Researcher: This site on a DUF5675 domain-containing protein from Gammaproteobacteria mixes hydrophobic side chains with polar and charged groups, which are costly to bury without partners. How can an antibody Fv accommodate both?

The target is: MFMSSKTFTLRRRYFEHGTFGELVDNSGNRLAVTVECPWLNNQPGKSCIPEGTYTLAPHNSPSKGICLAISGPSLGVTVNGPSLRTHCLIHVANKASELEGCIAPGERFGVVSNEWAVLNSRNTLDKVLAAVGLEATLVVRGQ

The starting design is: VH: QVQLVQSGAEVKKPGASVKVSCKAFGYTFTNYVIHWVRQAPGQGLEWVGWIITLNGITNYAQKFQGRVTMTRDTSISTAYMELSRLRSDDTAVYYCARQDEYGGDFIIWGQGTMVTVSS VL: DIQMTQSPSSVSASVGDRVTIACRASESISSELNWYQQRPGKAPQLLIYAASLLASGVPSRFSGSGSGTDFTLTINSLQPEDFATYYCQQIQNYPLTFGGGTKLEIK

Folding the sequences together gives this model.
């Protein structure tokens, strides 16, 4: 009944070619490094999502598989809409060019096909899913 | 030797329930979603729903909502589908299928379980 | 729900023929379409994913094409083992939906 408040913080930095960050738990332990699209004024399909506070919950995307859905209706981000941003997920991927506004987690940064990337994304997503459980809070902010 | 092995054929009367099992071999059960798909005799494929085996979260096609329950037992790597208040048009082969890395891609299927509903 | 319409519902062909099967979605599929082969008495087997990519072990005589709403499966130089029923499947949105199937019969 007395559910622990699970809060994760995504601390990100903005670059022209992508947005790179760290996902940390309440204790400051790093669960993952991350890659996202560059900030492009919240443009659907092109931009990473706005800074703010979101809910994370497990999701099974028909095209992306097991993942986490990101919801912050007051920020215009919902799973299925209506909202400016929909289907914003944390899912397996390596590079910003593979993302349409979603977040890819990895164990560490590296290079894939001459692009900065996250590595070992599948195993890392599994760890993040386990840490989130049924639901958690995600705080997205700049460094 | 990744495979899914389903329970045997069932004959049921209208109004009964049926529970089909799907046991996984050769892979880490909790890493993959299990889907259920049925096929009435001489007809096409119909998606019933899925279960995330790690945590038990489910999603059902609307037409089965309220009659289908999907569960799993991670200790024996087995998924279950229970369909209640059976009627004759529930007669079908019921397949379990493992979701591949991308959602909806079904490479590994169970052999199917024939469920016959007759008065 | 996204409706998937296959045509033709059946086709009669000879070994060595080229066959084309069509699949149309009722709205744009923003990601992927799969093709399955089902032999009598067997579970379906994935042939093509992402509209055009061959699944592991699938012979190169199978090919897929299309995007948006219109998709095609082509089988070049039919072999005896290709006589089966073929289904398309959209994986854009839930509920997942299949086409009605195309039965390929020996002439």
């Amino acid at each position: 009944m007395f559910m622990s408040s699970k809060t994760f913080t995504l601390r990100r930095r903005y670059f022209e070619h992508g947005t790179f960050g760290e996902l940390v738990d309440n204790s400051g332990n790093r669960l993952a490094v991350t890659v996202e699209c560059p900030w492009l004024n919240n443009q659907p399909g092109k931009s990473c999502i706005p800074e703010g506070t979101y809910t994370l919950a497990p999701h099974n995307s028909p095209s992306k598989g097991i993942c986490l859905a990101i919801s912050g209706p007051s920020l215009g981000v919902t799973v299925n809409g209506p909202s400016l941003r929909t289907h914003c997920l944390i899912h397996v991927a390596n590079k910003a060019s593979e993302l349409e506004g979603c977040i890819a987690p990895g164990e560490r940064f590296g290079v894939v096909s001459n692009e900065w990337a996250v590595l070992n994304s599948r195993n890392t997503l599994d760890k993040v899913l386990a840490a989130v459980g049924l639901e958690a809070t995600l705080v997205v902010r700049g460094q | 030797q990744v495979q899914l092995v389903q329970s045997g054929a069932e004959v049921k009367k209208p109004g009964a329930s049926v529970k089909v099992s799907c046991k996984a071999f050769g892979y880490t059960f909790t890493n993959y979603v299990i889907h259920w798909v049925r096929q009435a005799p001489g007809q096409g494929l119909e998606w019933v729903g899925w279960i995330i085996t790690l945590n038990g979260i489910t999603n059902y096609a609307q037409k089965f909502q309220g009659r289908v329950t999907m569960t799993r037992d991670t200790s024996i790597s087995t998924a279950y589908m229970e369909l209640s208040r059976l009627r004759s048009d529930d007669t079908a082969v019921y397949y379990c299928a493992r979701q591949d890395e991308y959602g909806g891609d079904f490479i590994i299927w169970g052999q199917g379980t024939m469920v016959t509903v007759s008065s | 729900d996204i409706q998937m319409t296959q045509s033709p519902s059946s086709v009669s062909a000879s070994v060595g023929d080229r066959v084309t099967i069509a699949c149309r979605a009722s709205e744009s599929i923003s990601s992927e379409l799969n093709w399955y082969q089902q032999r009598p008495g067997k579970a379906p087997q994935l042939l093509i994913y992402a509209a055009s990519l061959l699944a592991s072990g699938v012979p190169s005589r199978f090919s897929g094409s299309g995007s948006g709403t219109d998709f095609t499966l082509t089988i070049n130089s039919l072999q005896p083992e290709d006589f089966a029923t073929y289904y398309c499947q959209q994986i854009q949105n839930y509920p997942l939906t299949f086409g009605g199937g195309t039965k390929l019969e020996i002439k």

Modeller: The structures and binding effects here all come from computation, not measurement. Numbering runs sequentially along each chain, and the parent means the best design so far.

Researcher: Characterise the effect of light-chain E32D/Y94W on binding.

Modeller: Favourable: predicted binding improves greatly, and this becomes the parent. Light-chain Trp94 loses tyrosine's hydrogen bond to the target's Asn60 side chain but keeps the backbone one, and packs against Ser61 as well as Asn60 and Pro62. The broader ring plausibly helps, though light-chain Asp32, grazing target Ser63, may contribute.

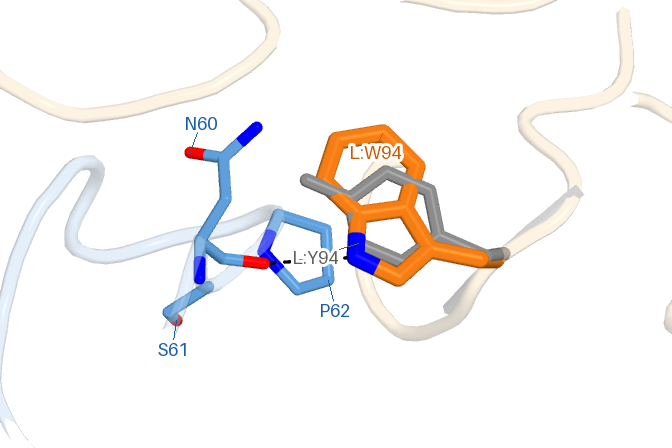
Light-chain Y94W, old side chain gray and new orange, with target Asn60, Ser61 and Pro62 in blue. Each close-up shows one of several predicted models, with close polar atoms joined by dashes; the description keeps to bonds found in a majority of the models.

Researcher: Does light-chain I91L/W94V bind more tightly than the parent?

Modeller: No; predicted binding is far weaker, and no reliable pose emerges. Valine probably cannot replace the indole's packing and hydrogen bond, though its effect is not isolated.

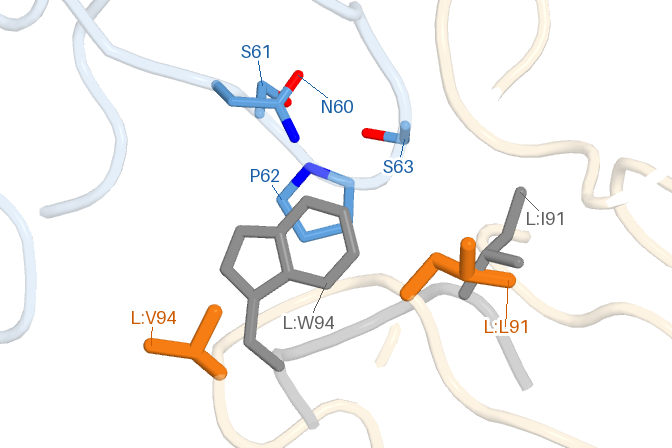
Light-chain I91L/W94V with target Asn60, Ser61, Pro62 and Ser63.

Researcher: What does heavy-chain E101R/Y102E do?

Modeller: It strengthens predicted binding and is carried forward. Both CDR-H3 positions previously skimmed the surface. Now heavy-chain Arg101 forms a salt bridge with target Asp126, and heavy-chain Glu102 with target Arg122. Complementing these helical charges apparently outweighs any repulsion between the two arginines, which lie against each other.

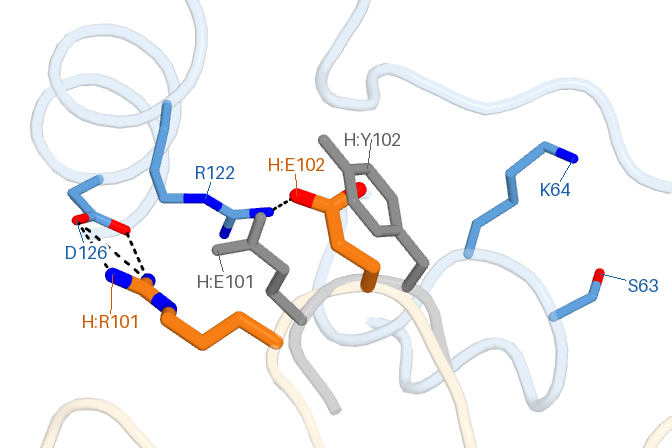
Heavy-chain E101R/Y102E with target Ser63, Lys64, Arg122 and Asp126.

Researcher: How would you characterise heavy-chain I52M with light-chain I91V?

Modeller: Favourable: computed binding improves, giving a new parent. In CDR-H2, Met52 trades isoleucine's contact with target Ile66 for packing along Pro58, His59 and Asn60, a strand its flexible side chain may follow better. Light-chain position 91 remains peripheral, but neither substitution is tested alone.

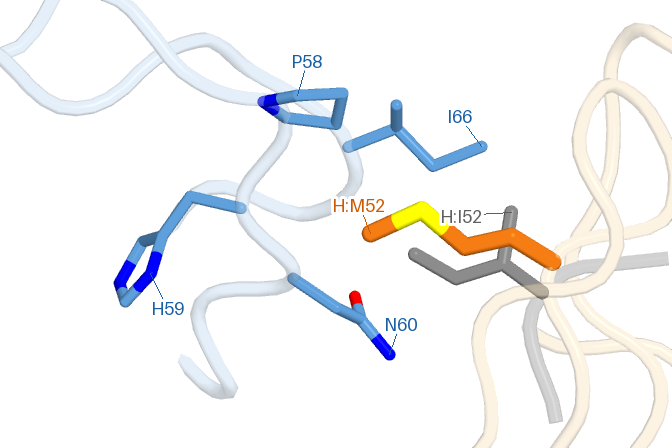
Heavy-chain I52M with target Pro58, His59, Asn60 and Ile66.

Researcher: Does heavy-chain E102G with light-chain N93E bind more tightly?

Modeller: No, predicted binding is essentially unchanged, so the parent stays. Glycine gives up the salt bridge to target Arg122, while light-chain position 93 still only brushes target Pro62. That bridge seems dispensable, perhaps because pairing charges barely repays stripping their water.

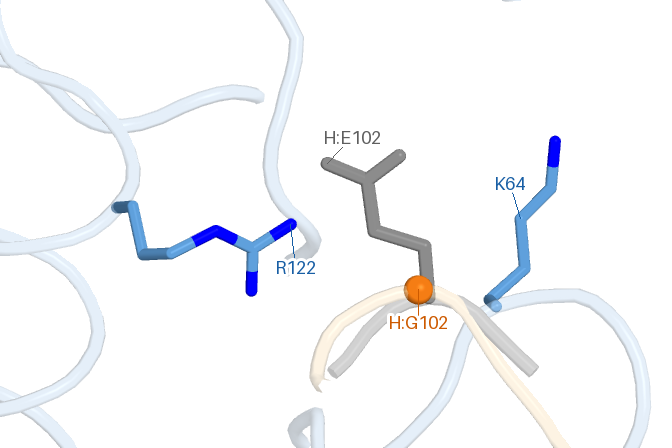
Heavy-chain E102G with target Lys64 and Arg122.

Researcher: What does light-chain V91I/W94L do?

Modeller: It weakens predicted binding greatly. Both new residues rest against target Pro62, but leucine loses tryptophan's packing and backbone hydrogen bond at target Asn60. Earlier parents tolerate light-chain Ile91, so the missing indole is the likelier cause.

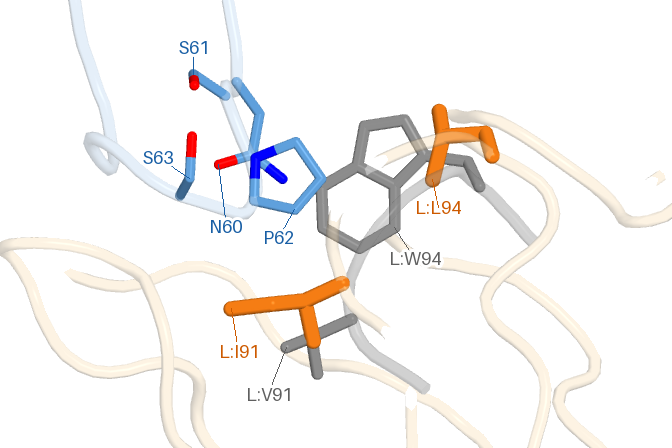
Light-chain V91I/W94L with target Asn60, Ser61, Pro62 and Ser63.

Researcher: Characterise the effect of heavy-chain V33T/N55T.

Modeller: Neutral: modelled binding is about the same, and neither is kept. In CDR-H1, Thr33 loosens valine's contact with target Ile66. In CDR-H2, Thr55 retains target Leu134 and adds Pro58. A small loss and gain may cancel.

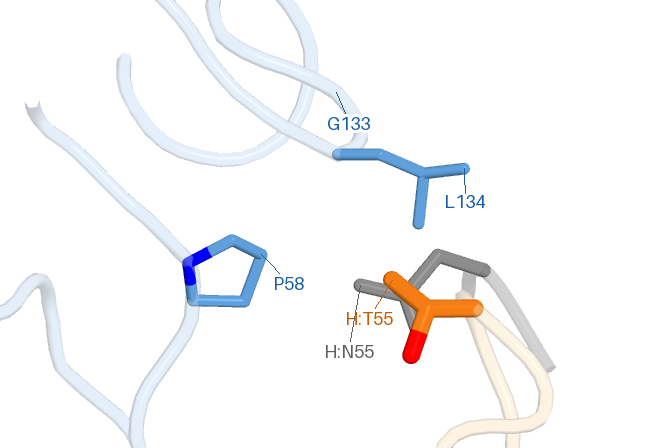
Heavy-chain N55T with target Pro58, Gly133 and Leu134.

Researcher: Is heavy-chain R101I/G104Y tighter than the parent?

Modeller: No; predicted binding is much weaker, with no dependable structure. Isoleucine cannot form arginine's salt bridge to target Asp126. Tyrosine may also crowd CDR-H3 where the parent's Gly104 makes a backbone hydrogen bond with target Pro62.

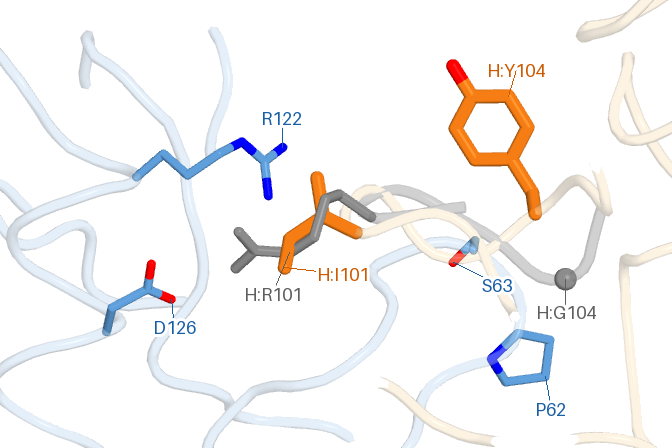
Heavy-chain R101I/G104Y with target Pro62, Ser63, Arg122 and Asp126.

Researcher: What does heavy-chain E102Q with light-chain Q92K do?

Modeller: Nothing notable; computed binding holds steady and the parent remains. Light-chain position 92 stays at the fringe of target Pro62. Glutamine drops the salt bridge to target Arg122, again suggesting that this pairing adds little.

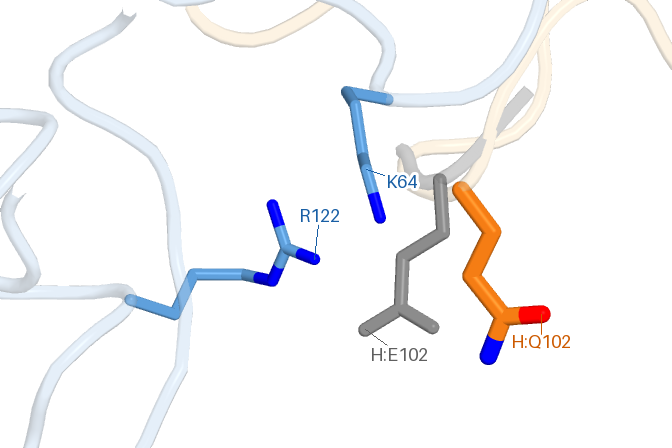
Heavy-chain E102Q with target Lys64 and Arg122.

Researcher: Characterise heavy-chain Q99S/E102K.

Modeller: Unfavourable: predicted binding suffers badly. The shorter serine loses heavy-chain Gln99's hydrogen bond to target Asn60, and lysine loses the bridge to target Arg122. Since other designs tolerate losing that bridge, the hydrogen bond is suspect, although lysine's positive charge could also hurt.

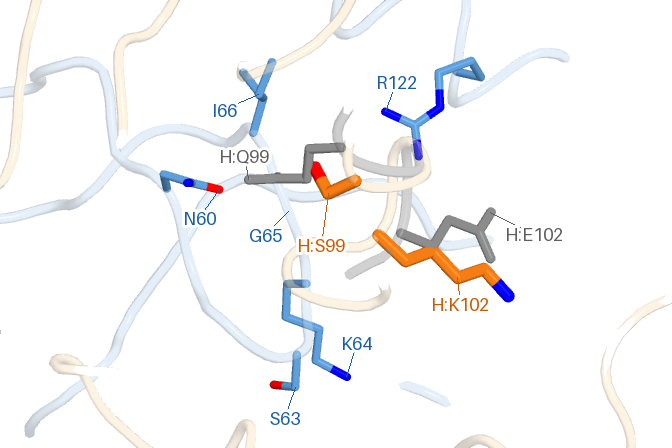
Heavy-chain Q99S/E102K with target Asn60, Ser63, Lys64, Gly65, Ile66 and Arg122.

Researcher: Does heavy-chain Y32V with light-chain N93W bind more tightly?

Modeller: No; modelled binding is far weaker. Heavy-chain position 32 hardly reaches target Ile66 either way, while light-chain position 93 goes from grazing target Pro62 to lying against His87. These contacts do not explain the drop.

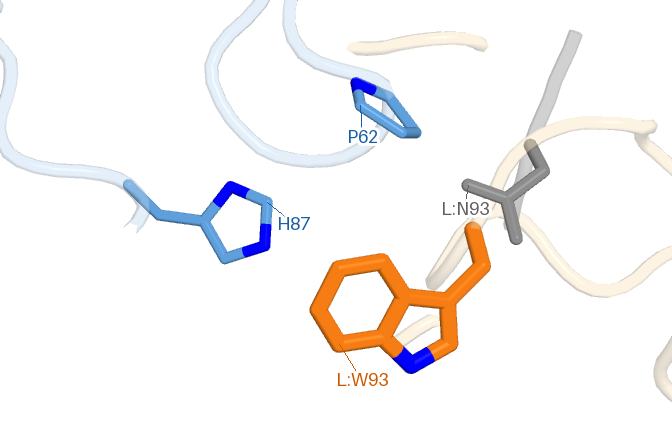
Light-chain N93W with target Pro62 and His87.

Researcher: What does heavy-chain N31M/Q99Y do?

Modeller: It weakens predicted binding sharply and leaves the pose uncertain. In the parent, heavy-chain Asn31 only skims target Ile66 and Asp126, whereas heavy-chain Gln99 hydrogen-bonds to target Asn60. A bulky ring may not fit where that amide sits.

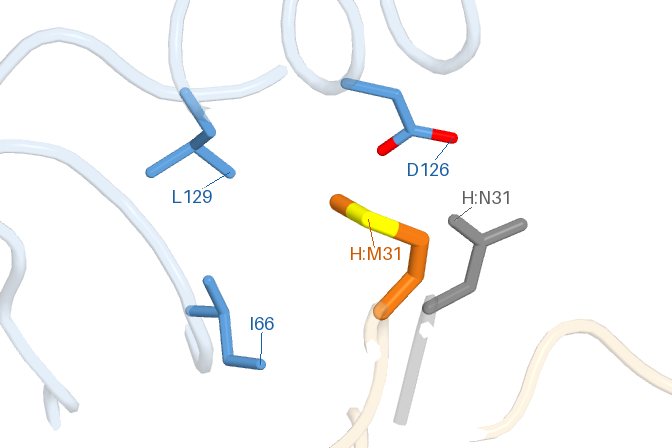
Heavy-chain N31M with target Ile66, Asp126 and Leu129.

Researcher: Characterise the effect of heavy-chain L54Y/Q99L.

Modeller: Unfavourable: computed binding falls steeply, without a trustworthy pose. Leucine cannot supply glutamine's hydrogen bond to target Asn60, and tyrosine may disturb the fit of heavy-chain position 54 against target Leu129. Either could be responsible.

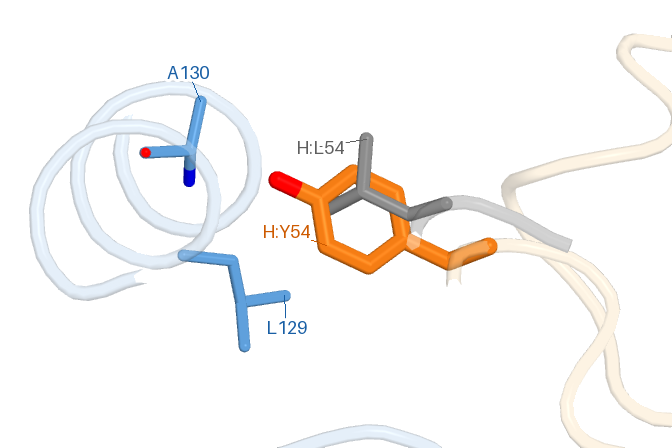
Heavy-chain L54Y with target Leu129 and Ala130.

Researcher: Does heavy-chain G104P with light-chain W94Y bind more tightly?

Modeller: No; predicted binding is far weaker. Proline contacts target Pro62 and Ser63 but loses glycine's backbone hydrogen bond, perhaps because it lacks an amide hydrogen and stiffens the loop. Tyrosine hydrogen-bonds to target Asn60, as in the starting design, but lacks tryptophan's packing there.

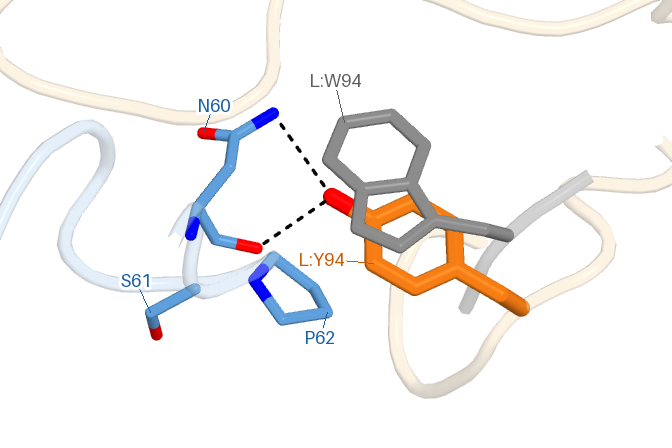
Light-chain W94Y with target Asn60, Ser61 and Pro62.

Researcher: What does heavy-chain E102D with light-chain W94S do?

Modeller: It weakens modelled binding greatly. Aspartate preserves the salt bridge to target Arg122, but serine makes no lasting contact where tryptophan covered target Asn60 and Pro62. Light-chain Leu96 now meets that proline, apparently without compensating.

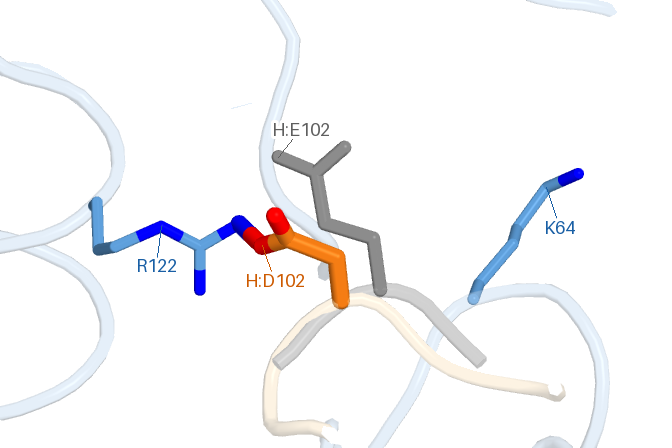
Heavy-chain E102D with target Lys64 and Arg122.

Researcher: Characterise heavy-chain R101H with light-chain W94I.

Modeller: Unfavourable: predicted binding suffers heavily. Histidine hydrogen-bonds to target Arg122 but forfeits the Asp126 salt bridge. Isoleucine loses target Asn60 and scarcely reaches Pro62. Both losses may matter, despite a new backbone hydrogen bond between light-chain Val91 and target Ser63.

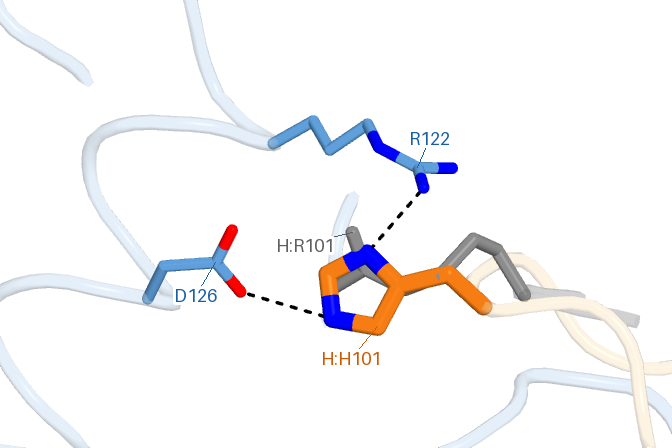
Heavy-chain R101H with target Arg122 and Asp126.

Researcher: Is heavy-chain V33N/Q99S tighter than the parent?

Modeller: No; computed binding is much weaker, and the pose is unresolved. Asparagine puts a polar group where valine met target Ile66, and serine is probably again too short to reach target Asn60.

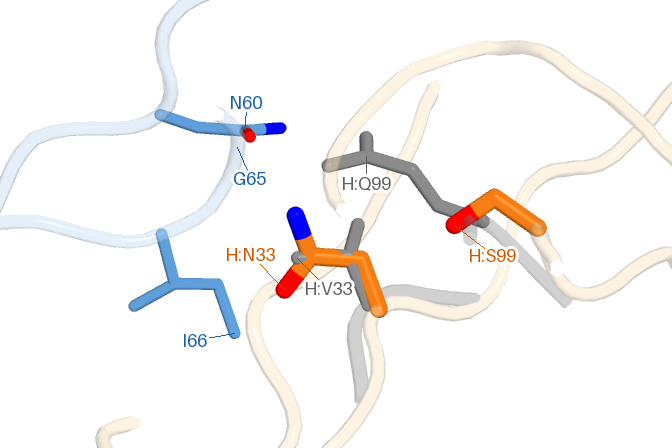
Heavy-chain V33N/Q99S laid onto the parent's pose, with target Asn60, Gly65 and Ile66.

Researcher: Which design is best overall?

Modeller: The one carrying heavy-chain I52M/E101R/Y102E and light-chain E32D/I91V/Y94W. It is predicted to bind far better than the start, with a confidently modelled interface.

Its sequence is: VH: QVQLVQSGAEVKKPGASVKVSCKAFGYTFTNYVIHWVRQAPGQGLEWVGWIMTLNGITNYAQKFQGRVTMTRDTSISTAYMELSRLRSDDTAVYYCARQDREGGDFIIWGQGTMVTVSS VL: DIQMTQSPSSVSASVGDRVTIACRASESISSDLNWYQQRPGKAPQLLIYAASLLASGVPSRFSGSGSGTDFTLTINSLQPEDFATYYCQQVQNWPLTFGGGTKLEIK

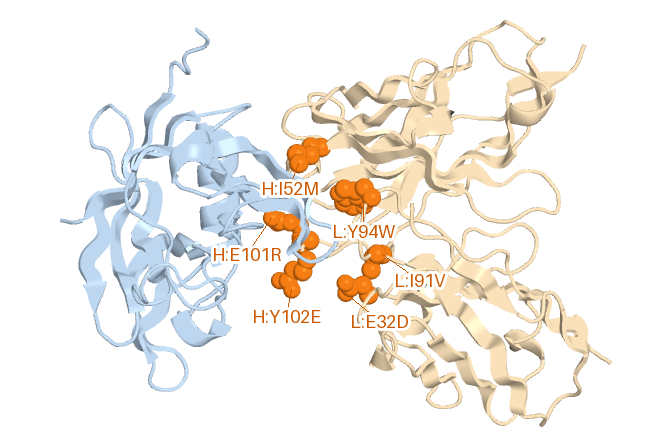
The final complex, target pale blue and binder pale orange, with side chains that differ from the start as orange spheres.

Researcher: What does this target want from a binder?

Modeller: The predictions favour surrounding target Asn60 and Pro62 with both packing and hydrogen bonds. Light-chain Trp94 supplies a broad ring with a donor, heavy-chain Gln99 a long amide, and heavy-chain Gly104 an unobstructed backbone. Heavy-chain Trp50 and Met52 add hydrophobic cover on the strand, while heavy-chain Val33, Leu54 and Ile57 meet nearby nonpolar side chains. At the helix, they favour heavy-chain Arg101 opposite target Asp126, whereas heavy-chain position 102 appears to tolerate glycine or glutamine.

Because substitutions come in pairs, individual roles remain inferences. Still, every design replacing light-chain Trp94 or heavy-chain Gln99, Arg101 or Gly104 is predicted to bind far worse. The predictions therefore favour keeping those four, and avoiding purely hydrophobic replacements where the target needs a polar partner.